Student: What is the starting design, and how does it sit on its target?

Tutor: It is an antibody Fv against a glutaredoxin family protein from Gammaproteobacteria. Every structure and outcome here is a model's prediction, untested by experiment.

Student: I have the target as MAAAALQLFSRRGCHLCEDFERALQAWLEVHAPGLALEVIDIDGDEDLRKRYNADVPLLMLGDRLVLQYFFESDRMAQVVRQHV

The starting Fv is VH: EVQLQESGPSLVKPSQTLSLTCSVTGDSITRRLWSWIRKFPGNKLEYMGYIHDEDNIYYHPSLKSRISITRDTSKNQYYLQLNSVTTEDTATYYCARDLGDYWGQGTSVTVSS VL: DIVLTQSPATLSVTPGDSVSLSCRASQSVDGNLHWYQQKSHESPRLLIKYTDLRASGIPSRFSGSGSGTDFTLSINSVETEDFGMYFCQQLYSSPSTFGGGTKLEIK

In silico complex, binder last:
């Protein structure tokens, strides 16, 4: 079974989203460089905008909610450990 | 050290507006989420809402018609306004950083004639 | 809304006992289940985040476990400062909700 990629639901001009993405990318470069990340701009899709509007940043791994609003490295390690 | 402190009246009459202030030190309210949570008699906790900025505010659906959360970044304060209170709004009100990693001391509010 | 059911409502124990507190969710919360302690006349304190991650400064006698809808807070060798209320919270779905609490009291 192929490993699921991370999806970060985000919005341009969102301060929480910018801080989150920066921290996530830095963490992945050091701790999980082979784990794919797709950044999804919710404003580019009407259905995504309706679904996620105020709920970004939101990090998913497949259907699993990993983190919302704030990057937490111990949660990331927990999730990666569970899927390695 | 992040510290949050609630202030406001301890007694409010039914049908009036409850207004509370949270003063934050040790962190800037221009970052993160800033929450209001209340605890009813009998130890029931209710998450009321949060503000991140003026375009990113959340209200509990049961409160949405009468709650307002605002901020003043120059004072590093954020505010709760709850309109048309009833005795069922009697609770201890807490401000909290994010969704609960730091809490204020709480302020007891009684709604009574 | 996701309902969190905590049991038992009250636990009476002697210092040194080990205890487990239950929190059951009405649906899966993807491990977004967090535990708070509230002692008398104090604010809630975050103990465990994301099922089993101890918050900063929390003693190792506190641990969390669970998955899906069933979650447990364990206290190994209860100390006198541990008596008080314990609440679970889900941060999976809006509105965020809390359990009704378990009171840990001295026997």
């Amino acid at each position: 079974m192929a490993a699921a990629a991370l999806q970060l639901f985000s919005r341009r001009g969102c301060h929480l989203c910018e801080d989150f993405e920066r921290a996530l990318q830095a963490w992945l470069e050091v701790h999980a460089p082979g784990l794919a990340l797709e950044v999804i701009d919710i404003d580019g899709d009407e259905d995504l905008r309706k679904r996620y509007n105020a709920d970004v940043p939101l990090l998913m791994l497949g259907d699993r909610l990993v983190l919302q609003y704030f990057f937490e490295s111990d949660r990331m390690a927990q999730v990666v450990r569970q899927h390695v | 050290e992040v510290q949050l402190q609630e202030s406001g009246p301890s007694l409010v009459k039914p049908s009036q507006t409850l207004s509370l202030t949270c003063s934050v030190t040790g962190d800037s309210i221009t970052r993160r989420l800033w929450s209001w949570i209340r605890k009813f008699p009998g130890n029931k906790l209710e998450y009321m809402g949060y503000i991140h900025d003026e375009d990113n505010i959340y209200y509990h659906p049961s409160l949405k018609s009468r709650i307002s959360i605002t901020r003043d970044t120059s004072k590093n304060q954020y505010y709760l306004q709850l309109n048309s209170v009833t005795t069922e709004d009697t609770a201890t009100y807490y401000c909290a950083r994010d969704l609960g990693d730091y809490w204020g001391q709480g302020t007891s509010v009684t709604v009574s004639s | 809304d996701i309902v969190l059911t905590q049991s038992p409502a009250t636990l009476s124990v002697t210092p040194g006992d080990s205890v487990s507190l239950s929190c059951r969710a009405s649906q899966s919360v993807d491990g977004n289940l967090h535990w708070y302690q509230q002692k008398s006349h104090e604010s809630p304190r975050l103990l465990i985040k994301y099922t089993d991650l101890r918050a900063s400064g929390i003693p190792s006698r506190f641990s969390g476990s669970g998955s899906g809808t069933d979650f447990t807070l364990s206290i190994n060798s209860v100390e006198t400062e541990d008596f008080g209320m314990y609440f679970c919270q889900q941060l999976y779905s809006s509105p965020s909700t809390f359990g009704g609490g378990t009171k840990l009291e001295i026997k």

Tutor: Numbering runs sequentially along each chain. The heavy chain covers target L16 and the loop residues A54, Y69 and F70. The light chain lies along the target's R64 to L67 strand and reaches E72 and the helix carrying D74, R75 and Q78.

Student: What happens with heavy-chain R32Y in CDR-H1 plus light-chain Y50K in CDR-L2?

Tutor: That mutant ranks far lower than the start. Heavy-chain R32 rests on target F70, and light-chain Y50 on target L67 and R75. Lysine may be repelled by R75, but the mutant has no reliable pose, and neither change can be blamed alone.

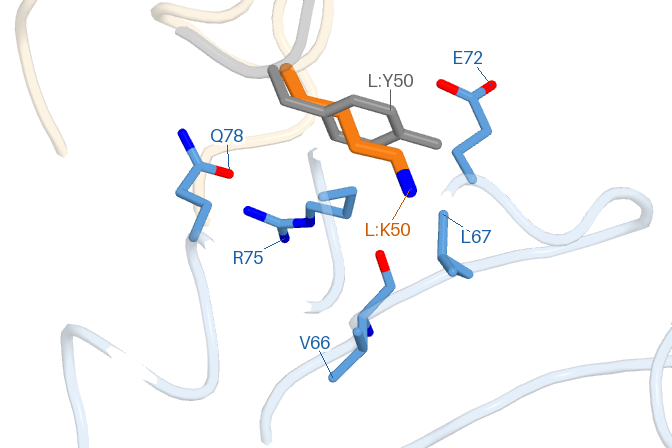
Light-chain Y50K is overlaid on the earlier pose near target L67, E72 and R75, with the old side chain gray, the new one orange and target residues blue. Only one of the repeated predictions is pictured each time, with dashes for its possible hydrogen bonds; only those that persist from model to model count as bonds in the text.

Student: And heavy-chain L33V in CDR-H1 with H52A in CDR-H2?

Tutor: Far lower as well. Heavy-chain L33 touches target L16, Y69 and F70, while H52 leans on L16. Shortening both plausibly leaves this hydrophobic patch poorly covered, though the mutant's placement is uncertain.

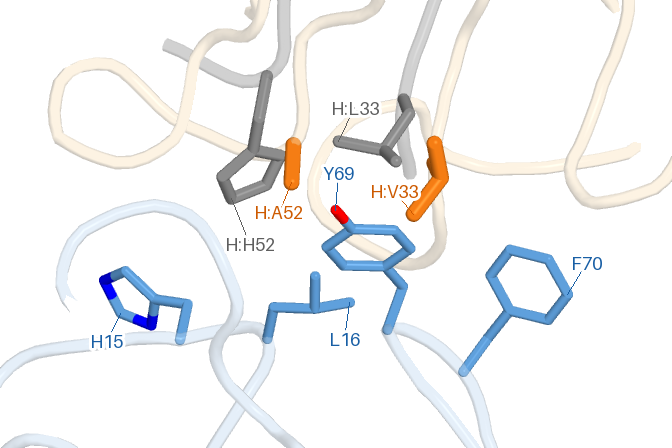
Heavy-chain L33V and H52A appear with target H15, L16, Y69 and F70.

Student: How about light-chain D52H, in CDR-L2?

Tutor: It falls far below the incumbent, which is still the start. The aspartate hydrogen-bonds to target Q78. A bulkier, mostly neutral histidine may not reproduce that bond, but no dependable pose shows what it does.

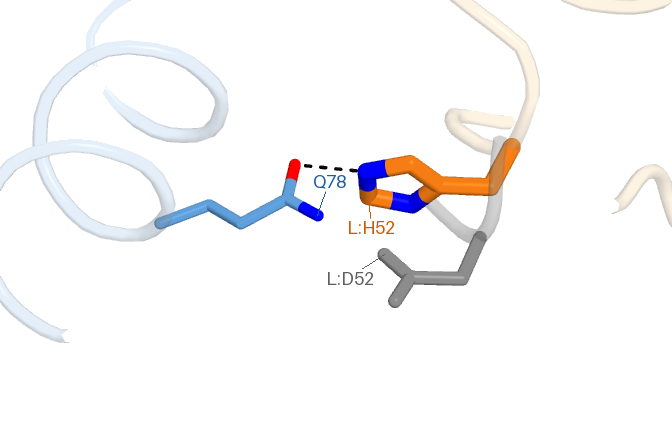
Light-chain D52H is shown beside target Q78.

Student: What does heavy-chain L99V do in CDR-H3?

Tutor: It ranks lower. The leucine lies against target Y69, and the shorter valine may not reach that ring. The mutant's binding mode is unresolved.

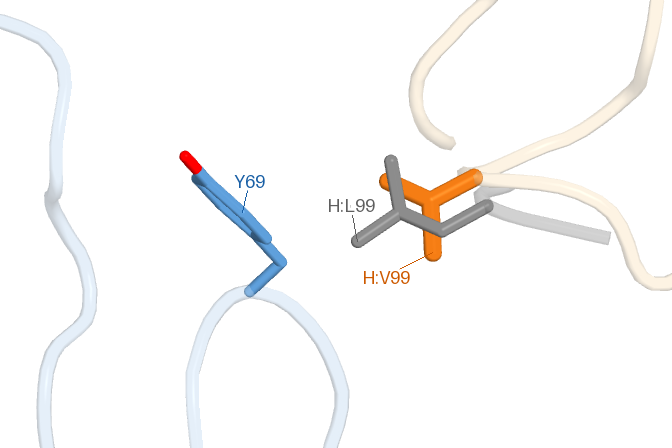
Heavy-chain L99V is drawn with target Y69.

Student: Suppose the light chain takes L53A in CDR-L2 and Y92V in CDR-L3?

Tutor: The pair ranks much lower. Light-chain L53 nestles against target D74, R75 and Q78, and Y92 covers target L65. Both changes remove packing surface, a likely cost, though their shares are unknown and the mutant cannot be placed with confidence.

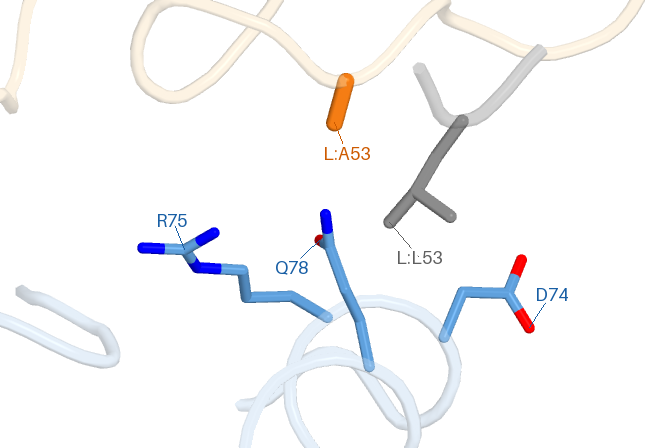
Light-chain L53A appears with target D74, R75 and Q78.

Student: What about heavy-chain D53S and N56Y, both in CDR-H2?

Tutor: This mutant ranks higher and becomes the incumbent, carrying both changes forward. Heavy-chain N56 only grazes target A54 and V56, whereas the broad tyrosine ring meets target R11, C14 and A54. Heavy-chain position 53 makes no stable contact either way. The added packing is a plausible reason, but removing the aspartate's charge could also matter.

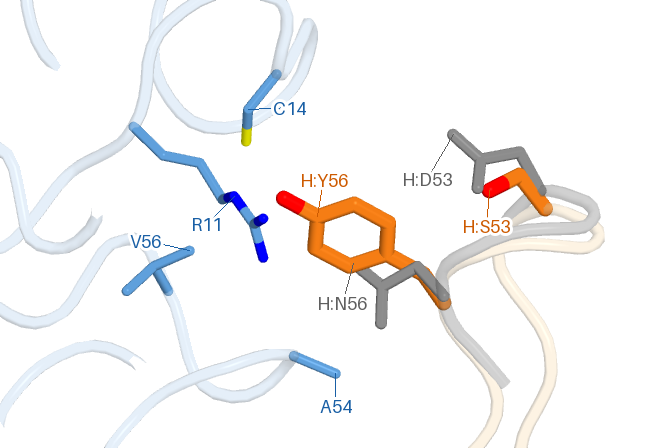
Heavy-chain N56Y and D53S are shown with target R11, C14, A54 and V56.

Student: And heavy-chain L99R, back in CDR-H3?

Tutor: It ranks higher than the incumbent and is kept. Like leucine, arginine lies against target Y69. Heavy-chain Y56 also shifts, leaving target C14 for L16, Y69 and a hydrogen bond to the V56 backbone. Taken with the valine result, this suggests that reach matters at position 99, and arginine's positive charge may suit an aromatic neighbour.

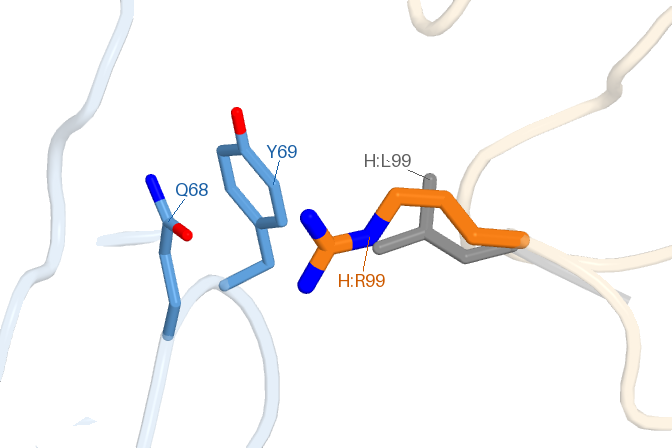
Heavy-chain L99R is drawn beside target Q68 and Y69.

Student: How does light-chain N32W fare in CDR-L1?

Tutor: It ranks lower. Tryptophan keeps the asparagine's hydrogen bond to the target L65 backbone and adds packing on L65 and L67. Light-chain D30 gains a salt bridge to target R64 but loses its backbone bond to R75, and heavy-chain Y56 leaves target Y69. The large ring may nudge the whole Fv, offsetting its local gains.

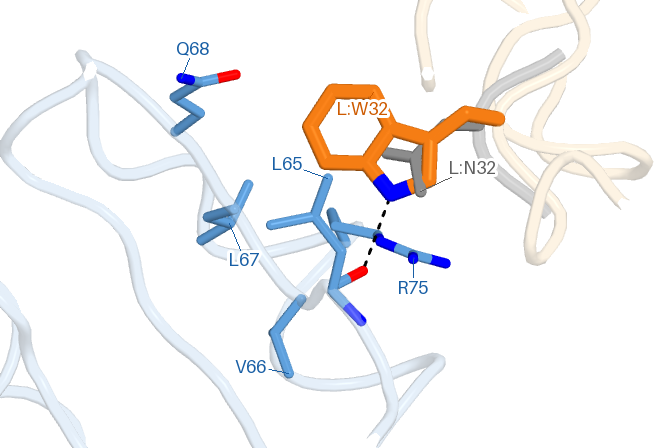
Light-chain N32W appears with target L65 through Q68 and R75.

Student: What comes of heavy-chain H52R in CDR-H2?

Tutor: It ranks higher, giving a new incumbent. Arginine keeps the histidine's contact with target L16 and adds hydrogen bonds to the target A54 and V56 backbone, which suits a long side chain rich in donors. Heavy-chain Y56 gives up target L16, V56 and Y69, while heavy-chain E54 now touches target C14 and bonds to the backbone and side chain of H15. This polar network probably outweighs the lost contacts.

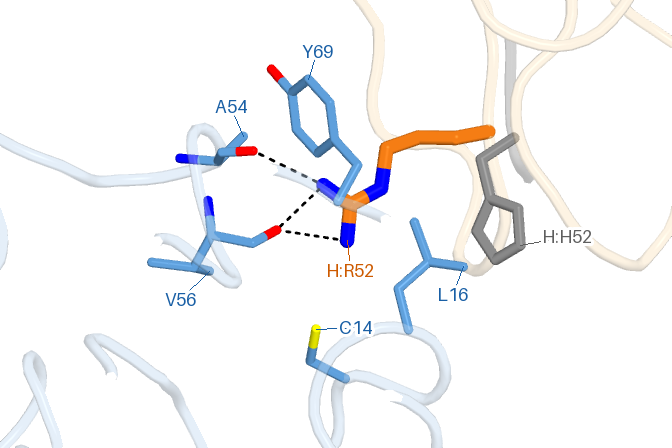
Heavy-chain H52R is shown with target C14, L16, A54, V56 and Y69.

Student: And light-chain K49A, in the framework?

Tutor: The mutant ranks far lower. The lysine forms salt bridges with target E72 and D74, which alanine cannot do. No trustworthy pose emerges, suggesting that this framework charge helps anchor the Fv.

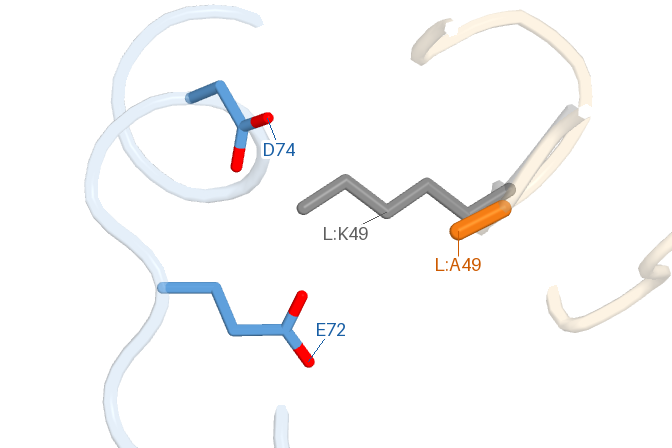
Light-chain K49A is superimposed on the earlier pose beside target E72 and D74.

Student: What about heavy-chain E54L in CDR-H2?

Tutor: It lands far below the incumbent. The glutamate's contacts with target C14 and H15 vanish, and leucine, whose side chain cannot hydrogen-bond, merely brushes target G13. Light-chain Y50 also loses a bond it has in the incumbent, to target E72, while light-chain N32 gains packing on target L65.

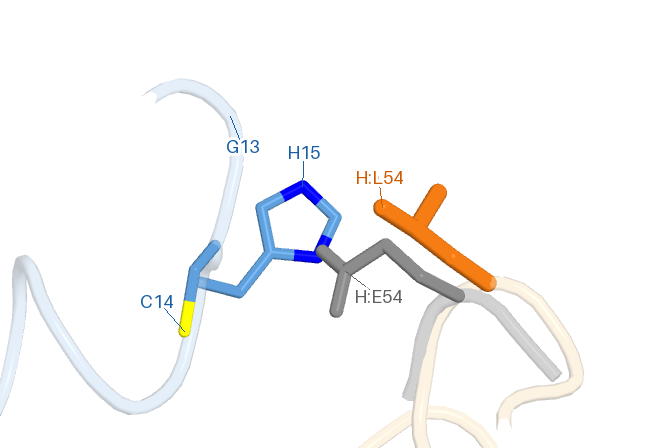
Heavy-chain E54L is drawn with target G13, C14 and H15.

Student: How does heavy-chain D98W do in CDR-H3?

Tutor: Much lower than the incumbent. The small aspartate sits against target F70. An aromatic partner might seem attractive there, but tryptophan may simply not fit; without a reliable pose, that remains an inference.

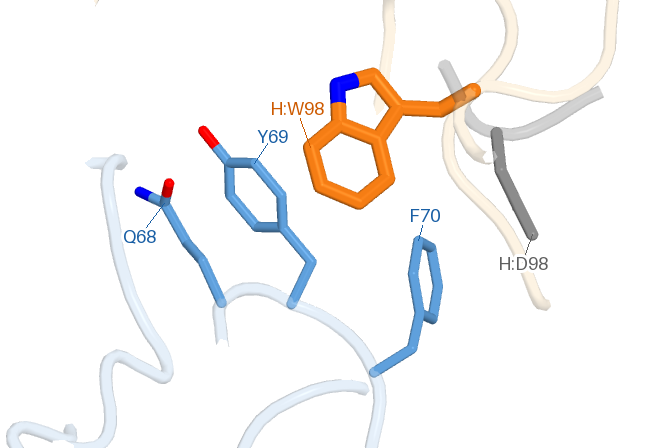
Heavy-chain D98W is overlaid on the earlier pose near target Q68, Y69 and F70.

Student: And light-chain Y50E with D52Y, in CDR-L2?

Tutor: Together they rank far lower. In the incumbent, light-chain Y50 contacts target L67, E72 and R75, bonding to E72 and, through its backbone, to Q78. Light-chain D52 also bonds to target Q78. Glutamate would put like charges together near E72, and tyrosine may crowd Q78. Either could be responsible, and the mutant's pose is uncertain.

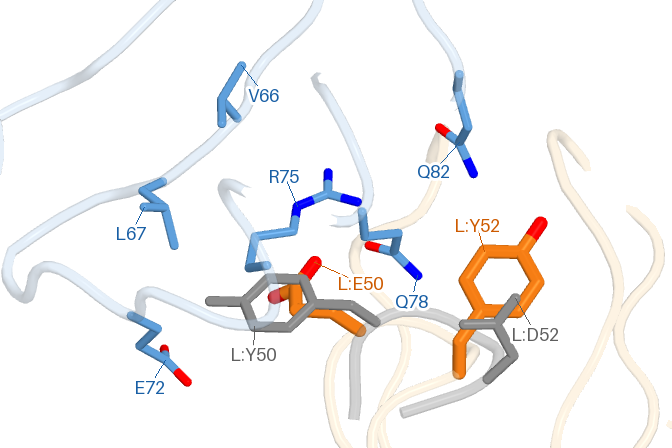
Light-chain Y50E and D52Y are set on the earlier pose near target L67, E72, R75 and Q78.

Student: What of heavy-chain L33E in CDR-H1 with light-chain Y50F in CDR-L2?

Tutor: This mutant also ranks far lower. Glutamate still touches target Y69 and F70, but brings a charge to a hydrophobic patch. Phenylalanine keeps target L67, R75 and Q78 yet loses E72, having no hydroxyl to bond with. Heavy-chain E54 also lets go of target C14 and H15, although heavy-chain R52 gains target Y69. The two changes' effects cannot be separated.

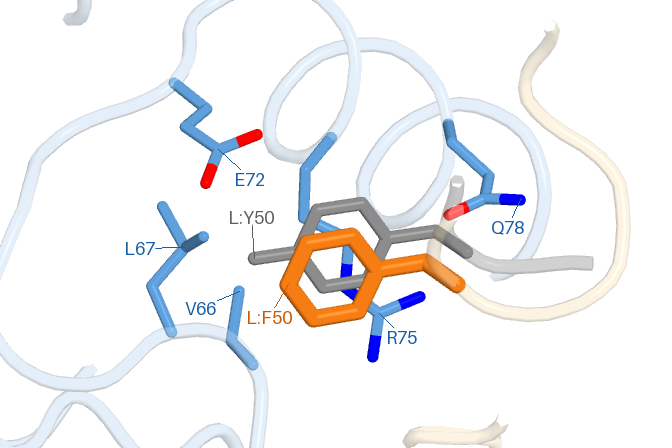
Light-chain Y50F appears with target V66, L67, E72, R75 and Q78.

Student: What does light-chain L53Y do in CDR-L2?

Tutor: It drops far below the incumbent. Tyrosine touches and hydrogen-bonds to target D74, but gives up the leucine's packing on R75 and Q78. Across the interface, heavy-chain E54 loses target C14 and H15. Leucine's shape seems to fit this helix more closely.

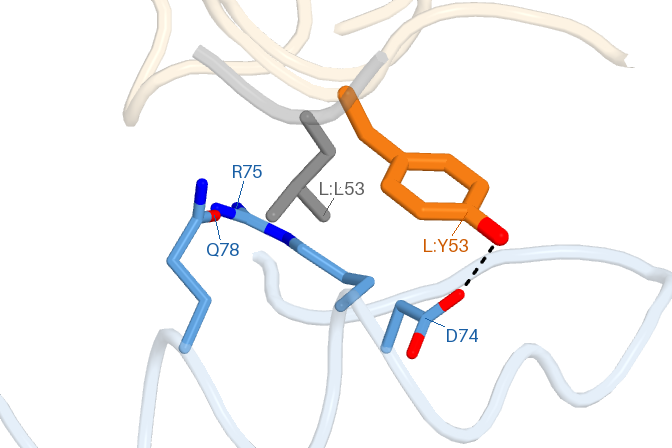
Light-chain L53Y is shown against target D74, R75 and Q78.

Student: And heavy-chain E54T in CDR-H2?

Tutor: It ranks lower. Threonine is polar but holds no lasting contact with the target, probably being too short to reach C14 and H15 as glutamate does.

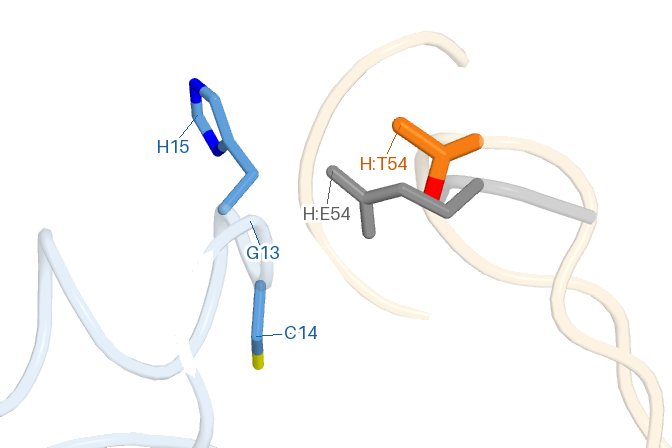
Heavy-chain E54T is drawn with target G13, C14 and H15.

Student: How about heavy-chain E54V?

Tutor: Lower too. Valine likewise loses the glutamate's contacts, though heavy-chain R52 picks up target Y69. All three replacements forfeit the bonds to target H15, suggesting a need for both length and a hydrogen-bond acceptor. The contacts do not clearly explain why leucine costs most.

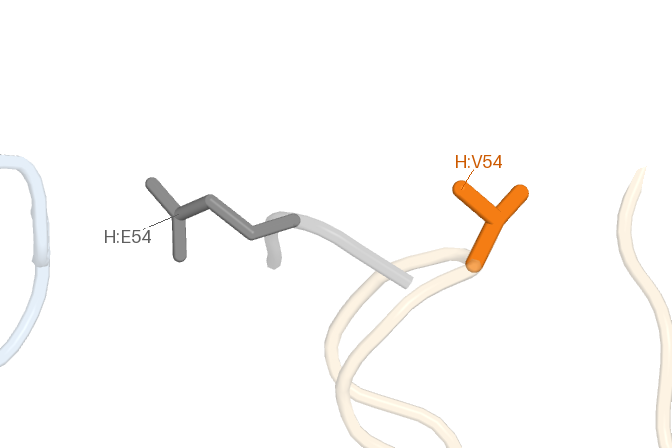
Heavy-chain E54V is shown with the old binder overlaid on the new pose and no target residue near enough to draw.

Student: What happens with heavy-chain S53L in CDR-H2?

Tutor: It ranks about level, so the incumbent stays. Serine only skims target H15 and L16, while leucine settles against H15. Heavy-chain R52 gains target Y69, but heavy-chain E54 loses its bond to the H15 side chain, so the effects may cancel.

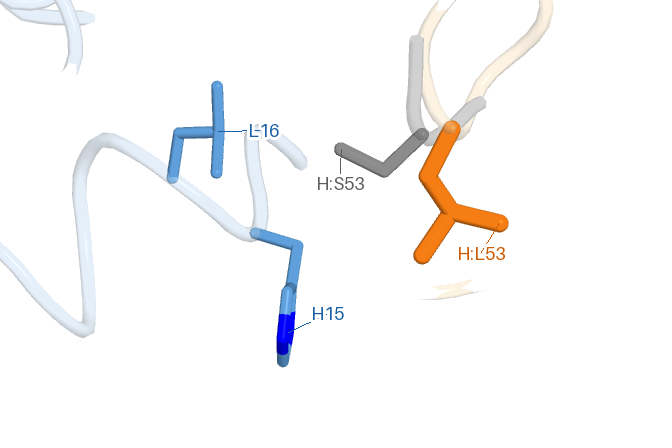
Heavy-chain S53L appears beside target H15 and L16.

Student: Which design is best overall?

Tutor: The one with heavy-chain H52R, D53S, N56Y and L99R and an unchanged light chain. It ranks far higher than the start, and its interface is predicted with confidence.

Its sequence is VH: EVQLQESGPSLVKPSQTLSLTCSVTGDSITRRLWSWIRKFPGNKLEYMGYIRSEDYIYYHPSLKSRISITRDTSKNQYYLQLNSVTTEDTATYYCARDRGDYWGQGTSVTVSS VL: DIVLTQSPATLSVTPGDSVSLSCRASQSVDGNLHWYQQKSHESPRLLIKYTDLRASGIPSRFSGSGSGTDFTLSINSVETEDFGMYFCQQLYSSPSTFGGGTKLEIK

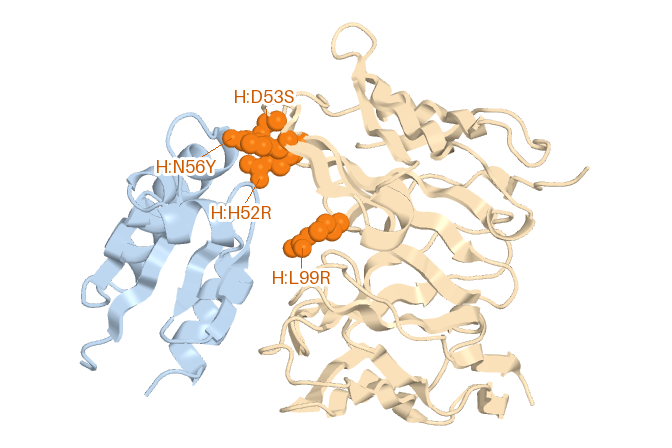
The whole final complex shows the target in pale blue, the binder in pale orange and the side chains differing from the start as orange spheres.

Student: So what does this target want from a binder?

Tutor: In the heavy chain, the predictions favor long, hydrogen-bonding side chains in CDR-H2: R52 for the backbone of target A54 and V56, and E54 for target H15. Heavy-chain Y56 adds packing on target A54, with support only as a pair with S53. Around target Y69 and F70, they favor a long heavy-chain R99 and a small D98, with heavy-chain R32, L33 and Y50 retained.

In the light chain, they favor a positive K49 for target E72 and D74, D52 for Q78, L53 against the helix and a compact N32 at the strand. Light-chain Y50 and Y92 appear worth keeping, though they change only in paired mutants.

The predictions disfavor bulky rings at light-chain 32, 52 and 53 or heavy-chain 98, shortening heavy-chain 99, and removing light-chain K49 or heavy-chain E54. An extra local contact is a poor guide when established ones elsewhere are lost.